An antibody Fv against the sulfur carrier protein ThiS

A proline, set in a loop just beyond a short alanine-rich helix, was the landmark of this site on the sulfur carrier protein ThiS from Actinomycetes. The binder was an antibody Fv.

Target sequence: MTIEVNGTEREVPDGATVADVLAALALPTSGTAVALNGQVVPRNAHAATVVPAWARLEVLTAVQGG

Starting design: VH: QVQLVQSGAEVKKPGSSVKVSCKASGYNFNYHSIHWVRQAPGQGLEWMGIISPGFGNTYYNQRFKGRVTITADESTSTAYMELSSLRSEDTAVYYCARAEFLGMALSYWGQGTLVTVSS VL: DIVMTQTPLSLSVTPGQPASISCRSSQSLDDEESLHGFHWYLQKPGQSPQLLIYKASNRASGVPDRFSGSGSGTDFTLKISRVEAEDVGVYYCMQYVDAIVTFGQGTKLEIK

All structures and binding outcomes here were predicted by computer, and none was measured. Binder residues are marked heavy or light and numbered sequentially along each chain; all others belong to the target. Each trial was made on the best design so far, called the parent, and compared with it.

Trial 1, heavy p.Ser52Met + heavy p.Gly54His + light p.Glu33Tyr, underperformed in silico. Heavy Ser52 in CDR-H2 had hydrogen-bonded to the backbone of target Ala24, heavy Gly54 had grazed Arg10, and light Glu33 in CDR-L1 had hydrogen-bonded to Thr29. The variant could not be placed reliably. Added bulk and lost bonds were plausible causes, but no edit was isolated.

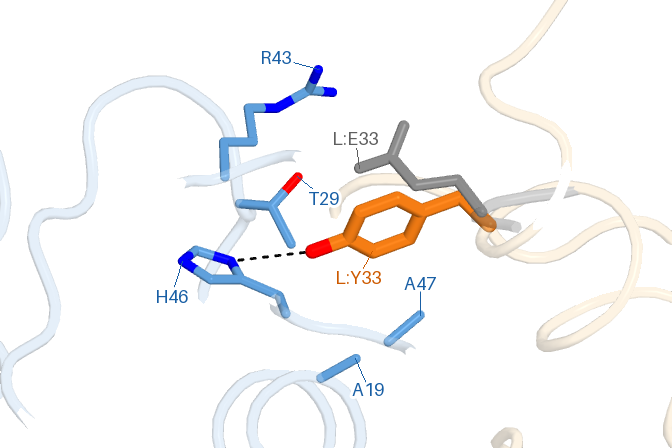
Light p.Glu33Tyr near target Ala19 and Thr29, with the old side chain gray, the new one orange and target residues blue. The close-ups each come from a single predicted structure, whose polar contacts are dashed; some don't hold up in repeat predictions, and the text doesn't count them.

Trial 2, heavy p.Asn57Ile + heavy p.Met104Val + light p.Tyr96Ile, was strongly disfavored by the calculation. Heavy Asn57 had hydrogen-bonded to the backbone of target Leu25, which an isoleucine side chain cannot do. Heavy Met104 and light Tyr96 had both rested against Ala23. Their shorter, branched replacements may have fitted the helix poorly, though no dependable structure emerged.

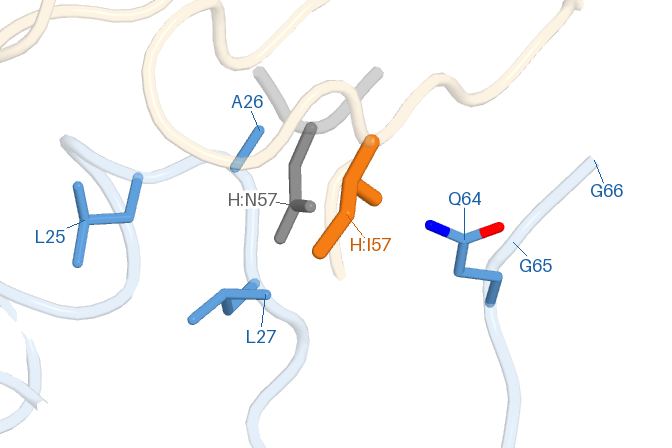
Heavy p.Asn57Ile near target Leu25, Ala26 and Leu27.

In trial 3, heavy p.Ser52Tyr, predicted affinity fell sharply. The serine had lain against target Leu25 while bonding to the Ala24 backbone. The new geometry was uncertain, but tyrosine carries its hydroxyl beyond a large ring, which probably could not fit so close to the helix.

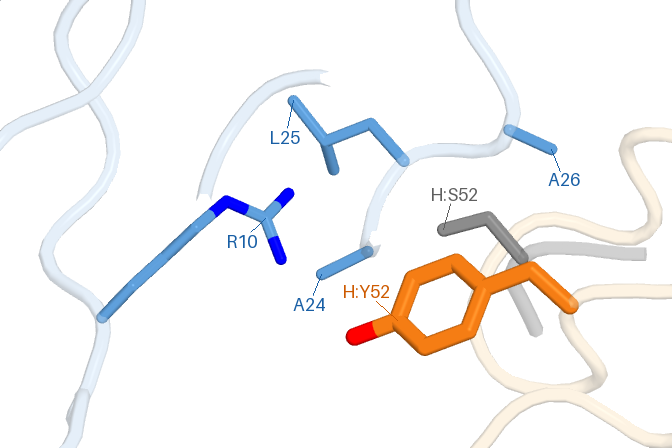
Heavy p.Ser52Tyr near target Ala24 and Leu25.

Trial 4, light p.Tyr96Gly, was predicted to be severely damaging. This CDR-L3 tyrosine had covered target Ala23, and no convincing complex was modelled without it. Glycine presumably left a gap beside the alanine's methyl group and may also have loosened the loop.

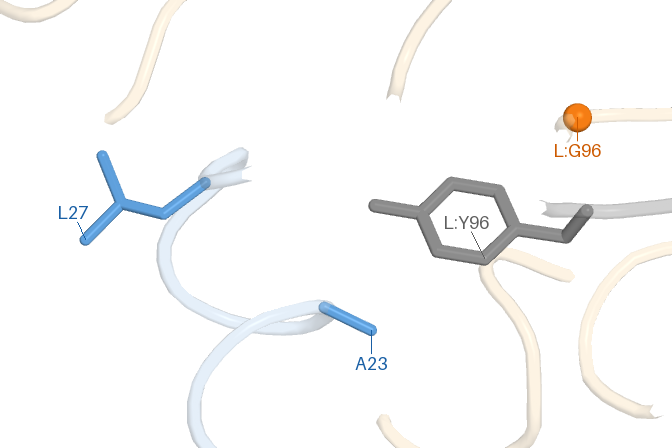
Light p.Tyr96Gly near target Ala23 and Leu27.

With trial 5, light p.Tyr96Asp, the modelled interface deteriorated greatly. Placement was again unreliable. Aspartate offered a short, charged group where the ring had met nonpolar target Ala23. Together with the glycine result, this suggested a need for the ring's broad packing surface.

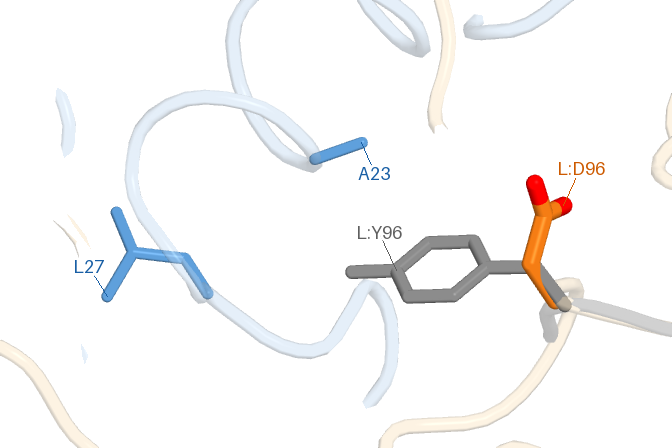
Light p.Tyr96Asp, overlaid on the parent's pose, near target Ala23 and Leu27.

Trial 6, heavy p.Tyr31Gly, was predicted to be tolerated, without a gain, and the parent was kept. The CDR-H1 tyrosine had lain across target Arg10 and Glu11, whereas glycine only brushed Arg10. Heavy Phe55 now packed against Arg10 and light Asp98 formed a salt bridge with Arg43, perhaps compensating.

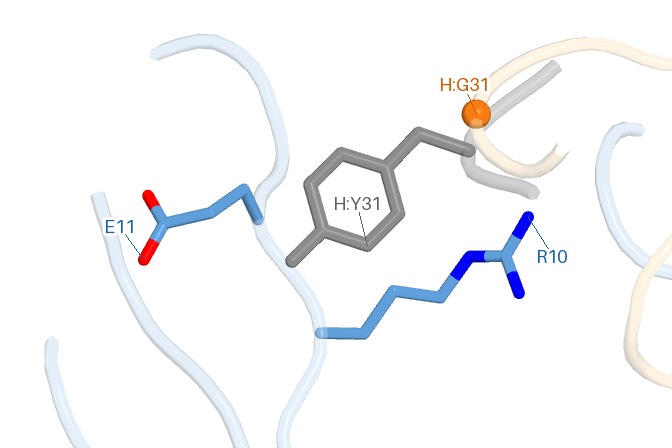
Heavy p.Tyr31Gly near target Arg10 and Glu11.

Trial 7, light p.Asp98Leu, underperformed by a wide margin in silico. This CDR-L3 aspartate had pressed against target Pro28 and Ser30 and hydrogen-bonded to both the backbone and side chains of Thr29 and Ser30. A carboxylate suits such a cluster of amides and hydroxyls. Leucine's side chain cannot accept those bonds, a likely reason why no settled binding mode was found.

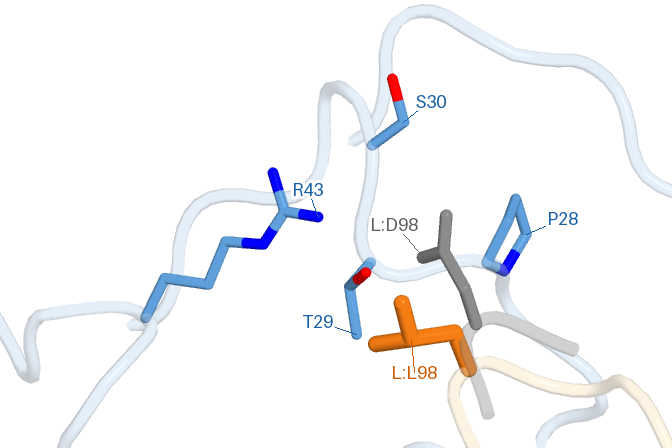
Light p.Asp98Leu near target Pro28, Thr29 and Ser30.

Predicted affinity fell in trial 8, heavy p.Leu102Asn. The CDR-H3 leucine had only skimmed target Asp20, and the variant's position was uncertain, so the contacts did not explain the cost of this polar replacement.

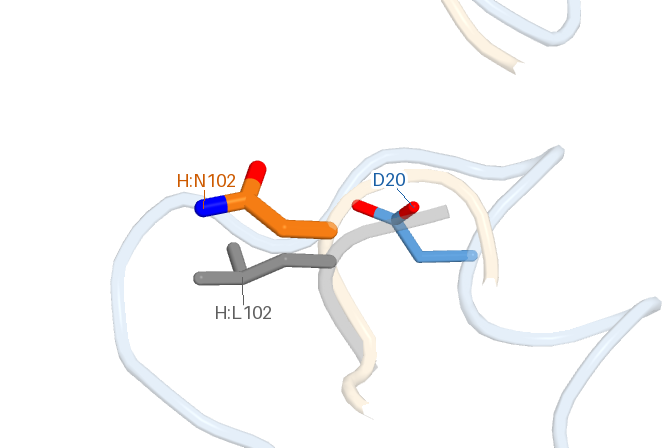
Heavy p.Leu102Asn near target Asp20.

Trial 9, heavy p.Gly54Ser + heavy p.Phe55Leu + heavy p.Gly56Ala, was heavily disfavored by the calculation. Heavy Phe55 had packed against target Leu25 and Leu27, while its flanking glycines lightly touched Arg10 and Gly65. No trustworthy pose resulted. Losing the ring or restricting the CDR-H2 turn could each have been responsible.

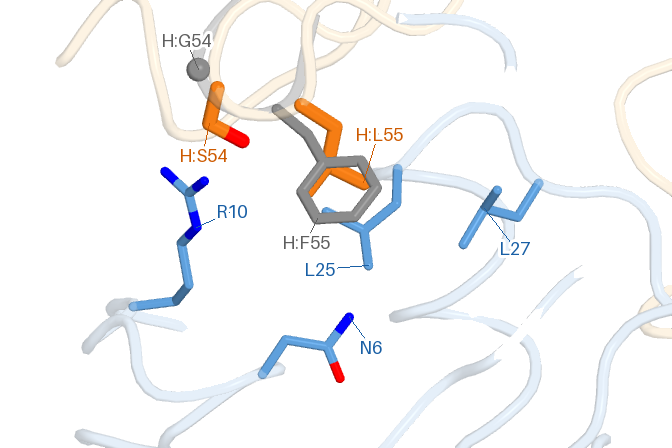
Heavy p.Gly54Ser + heavy p.Phe55Leu, overlaid on the parent's pose, near target Arg10, Leu25 and Leu27.

Trial 10, light p.His36Gln, left predicted affinity essentially unchanged and was not carried forward. The CDR-L1 histidine had hydrogen-bonded to target Asp20, while glutamine made no lasting contact. That bond therefore appeared dispensable.

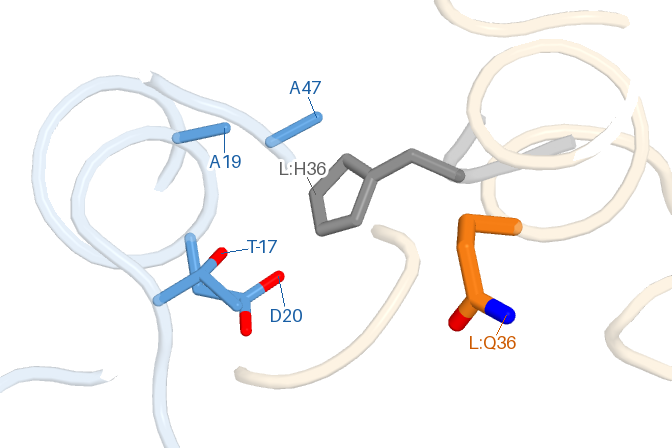
Light p.His36Gln near target Ala19 and Asp20.

In trial 11, heavy p.Thr58Tyr + light p.His36Ile + light p.Tyr96Met, the modelled interface deteriorated severely. Heavy Thr58 had made no consistent contact, whereas the light-chain edits removed the histidine at target Asp20 and the ring at Ala23. The new contacts could not be assigned. Earlier single edits made the missing ring the leading suspect, without excluding the others.

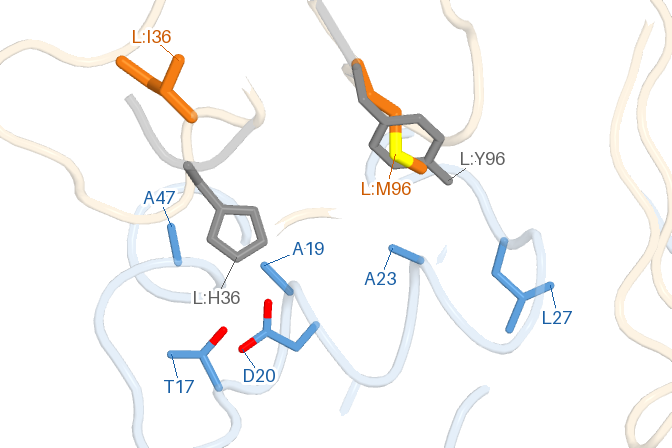
Light p.His36Ile + light p.Tyr96Met, overlaid on the parent's pose, near target Asp20 and Ala23.

Trial 12, heavy p.Phe55Ile + heavy p.Asn57Gln + light p.His36Gln, was predicted to be very damaging. It altered the partners of target Leu25, Leu27 and Asp20, and gave no reliable complex. Because the light-chain edit had been neutral alone, suspicion fell on the lost ring and lengthened amide in CDR-H2.

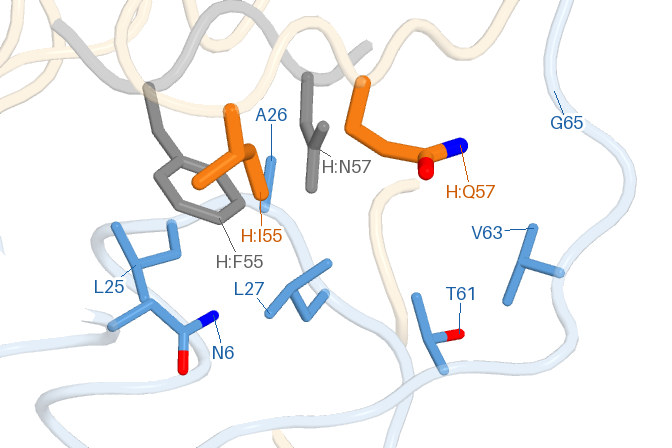
Heavy p.Phe55Ile + heavy p.Asn57Gln near target Leu25, Ala26 and Leu27.

In trial 13, heavy p.Asn57Gln alone, predicted affinity fell steeply. Asparagine had bonded to the backbone of target Leu25; glutamine, with the same amide one methylene farther out, could not be positioned with confidence. Reach apparently mattered as well as chemistry, since a backbone partner has little freedom to adjust.

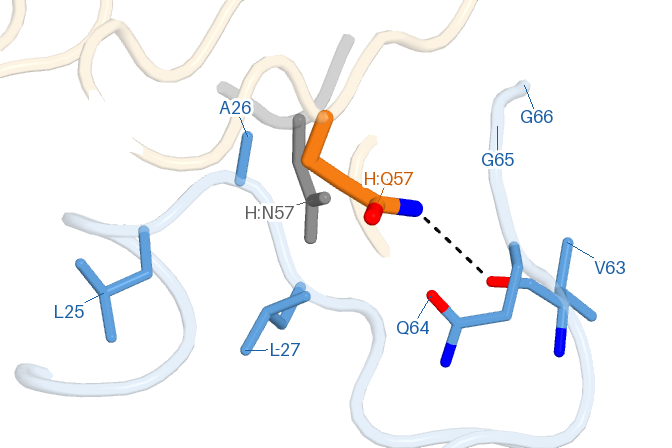
Heavy p.Asn57Gln near target Leu25, Ala26 and Leu27.

Trial 14, heavy p.Ser33Thr, far outperformed the parent in silico. The CDR-H1 serine had scarcely reached target Ala23 and Ala24, whereas threonine packed against Ala24. Its extra methyl group probably filled a small gap over the helix while preserving the hydroxyl. This variant became the parent.

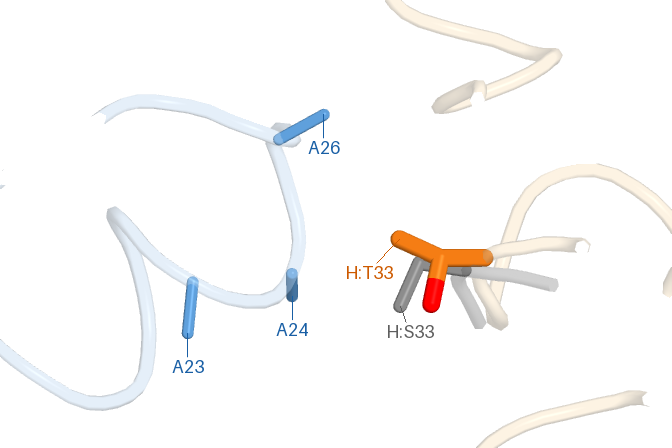
Heavy p.Ser33Thr near target Ala23, Ala24 and Ala26.

Trial 15, light p.Ala56Val, was favored by the calculation and carried forward. Neither residue at this CDR-L2 position made steady contact with the target, so the contacts offered no explanation. The larger side chain may have supported neighboring binder loops.

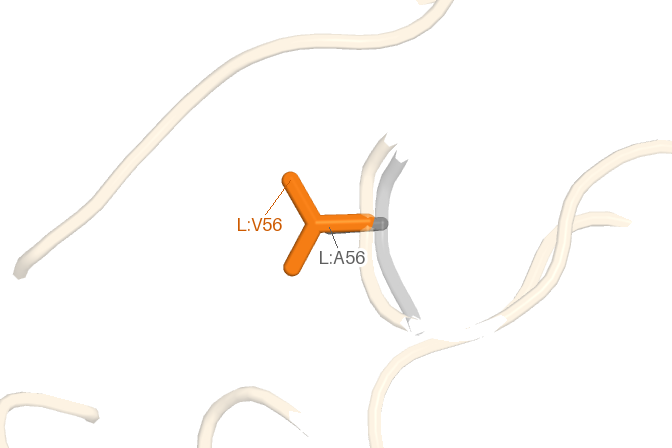
Light p.Ala56Val, with no target residue close enough to be drawn.

With trial 16, heavy p.Met104Gln + light p.Glu32Leu + light p.Val97Ser, predicted affinity rose. Heavy Gln104 kept the packing against target Ala23, light Leu32 newly brushed Ala47, and light Ser97, like the valine, made no steady contact. Relative to the parent, heavy Asn57 gained packing against Ala26, and light Glu33 and light Asp98 regained hydrogen bonds to Thr29 seen in the starting design. The loops may have settled more closely, but no single edit could be credited. All three were retained.

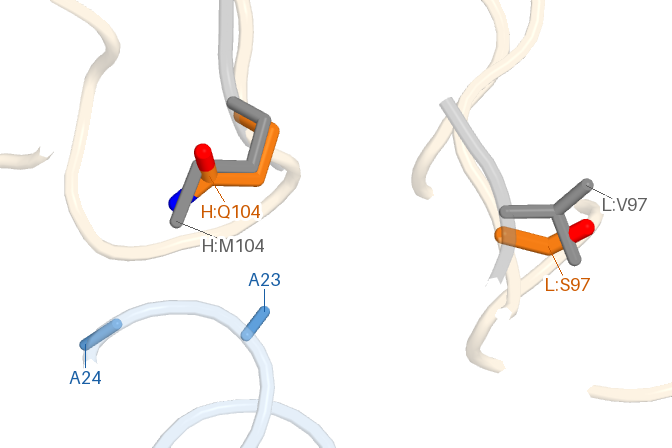
Heavy p.Met104Gln + light p.Val97Ser near target Ala23 and Ala24.

Trial 17, heavy p.Tyr31Asp + heavy p.Thr33Ser + light p.Asp98Glu, underperformed in silico and was discarded. Heavy Tyr31 had covered target Glu11, Val12 and Pro13, but aspartate only grazed Arg10 and Glu11. Heavy Ser33 hardly reached Ala24, while light Glu98 preserved the bonds to Thr29 and Ser30. Elsewhere, heavy Leu102 lost its packing against Ala16 and light Glu33 its bond to Thr29, although heavy Asn57 regained its bond to the Leu25 backbone. Removing the threonine methyl probably contributed, but its share was not isolated.

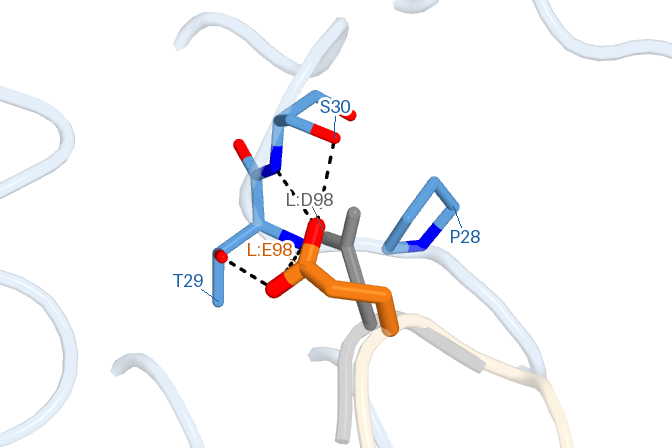
Light p.Asp98Glu near target Pro28, Thr29 and Ser30.

The best design was that of trial 16, carrying heavy p.Ser33Thr + heavy p.Met104Gln + light p.Glu32Leu + light p.Ala56Val + light p.Val97Ser. It far outperformed the starting design in silico, and its interface was modelled with confidence.

Final design: VH: QVQLVQSGAEVKKPGSSVKVSCKASGYNFNYHTIHWVRQAPGQGLEWMGIISPGFGNTYYNQRFKGRVTITADESTSTAYMELSSLRSEDTAVYYCARAEFLGQALSYWGQGTLVTVSS VL: DIVMTQTPLSLSVTPGQPASISCRSSQSLDDLESLHGFHWYLQKPGQSPQLLIYKVSNRASGVPDRFSGSGSGTDFTLKISRVEAEDVGVYYCMQYSDAIVTFGQGTKLEIK

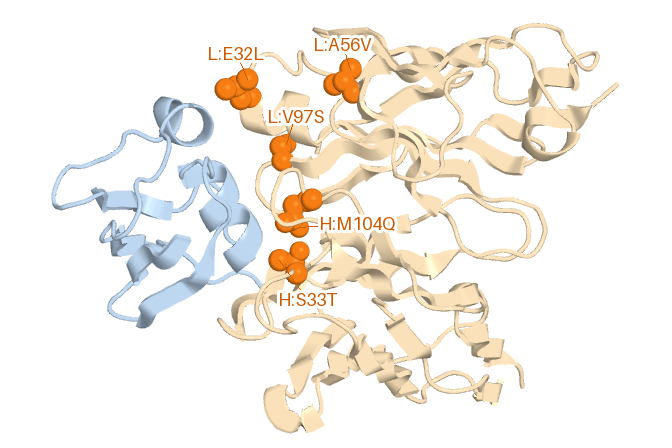
The whole final complex, with the target pale blue, the binder pale orange and side chains that differ from the start as orange spheres.

The predictions favored a binder that fitted closely over the target's helix: threonine rather than serine at heavy 33 against Ala24, a small serine at heavy 52 bonding to that residue's backbone, and a tyrosine ring at light 96 over Ala23. Along the following loop, they favored precisely placed polar groups, with asparagine at heavy 57 meeting the backbone around Leu25 and Ala26, and a carboxylate at light 98 holding Thr29 and Ser30. Aromatic packing completed the interface, with heavy Phe55 on Leu25 and Leu27, heavy Tyr59 on Pro28, and heavy Phe101 spanning Val12, Pro13 and the helix, although none of these was edited alone.

Heavy 31 and light 36 each tolerated a replacement in the starting design, and valine was preferred at light 56, away from the target. The calculations argued against bulk at heavy 52, extra length at heavy 57, loss of the ring at light 96, a hydrocarbon side chain at light 98, and asparagine in place of heavy Leu102.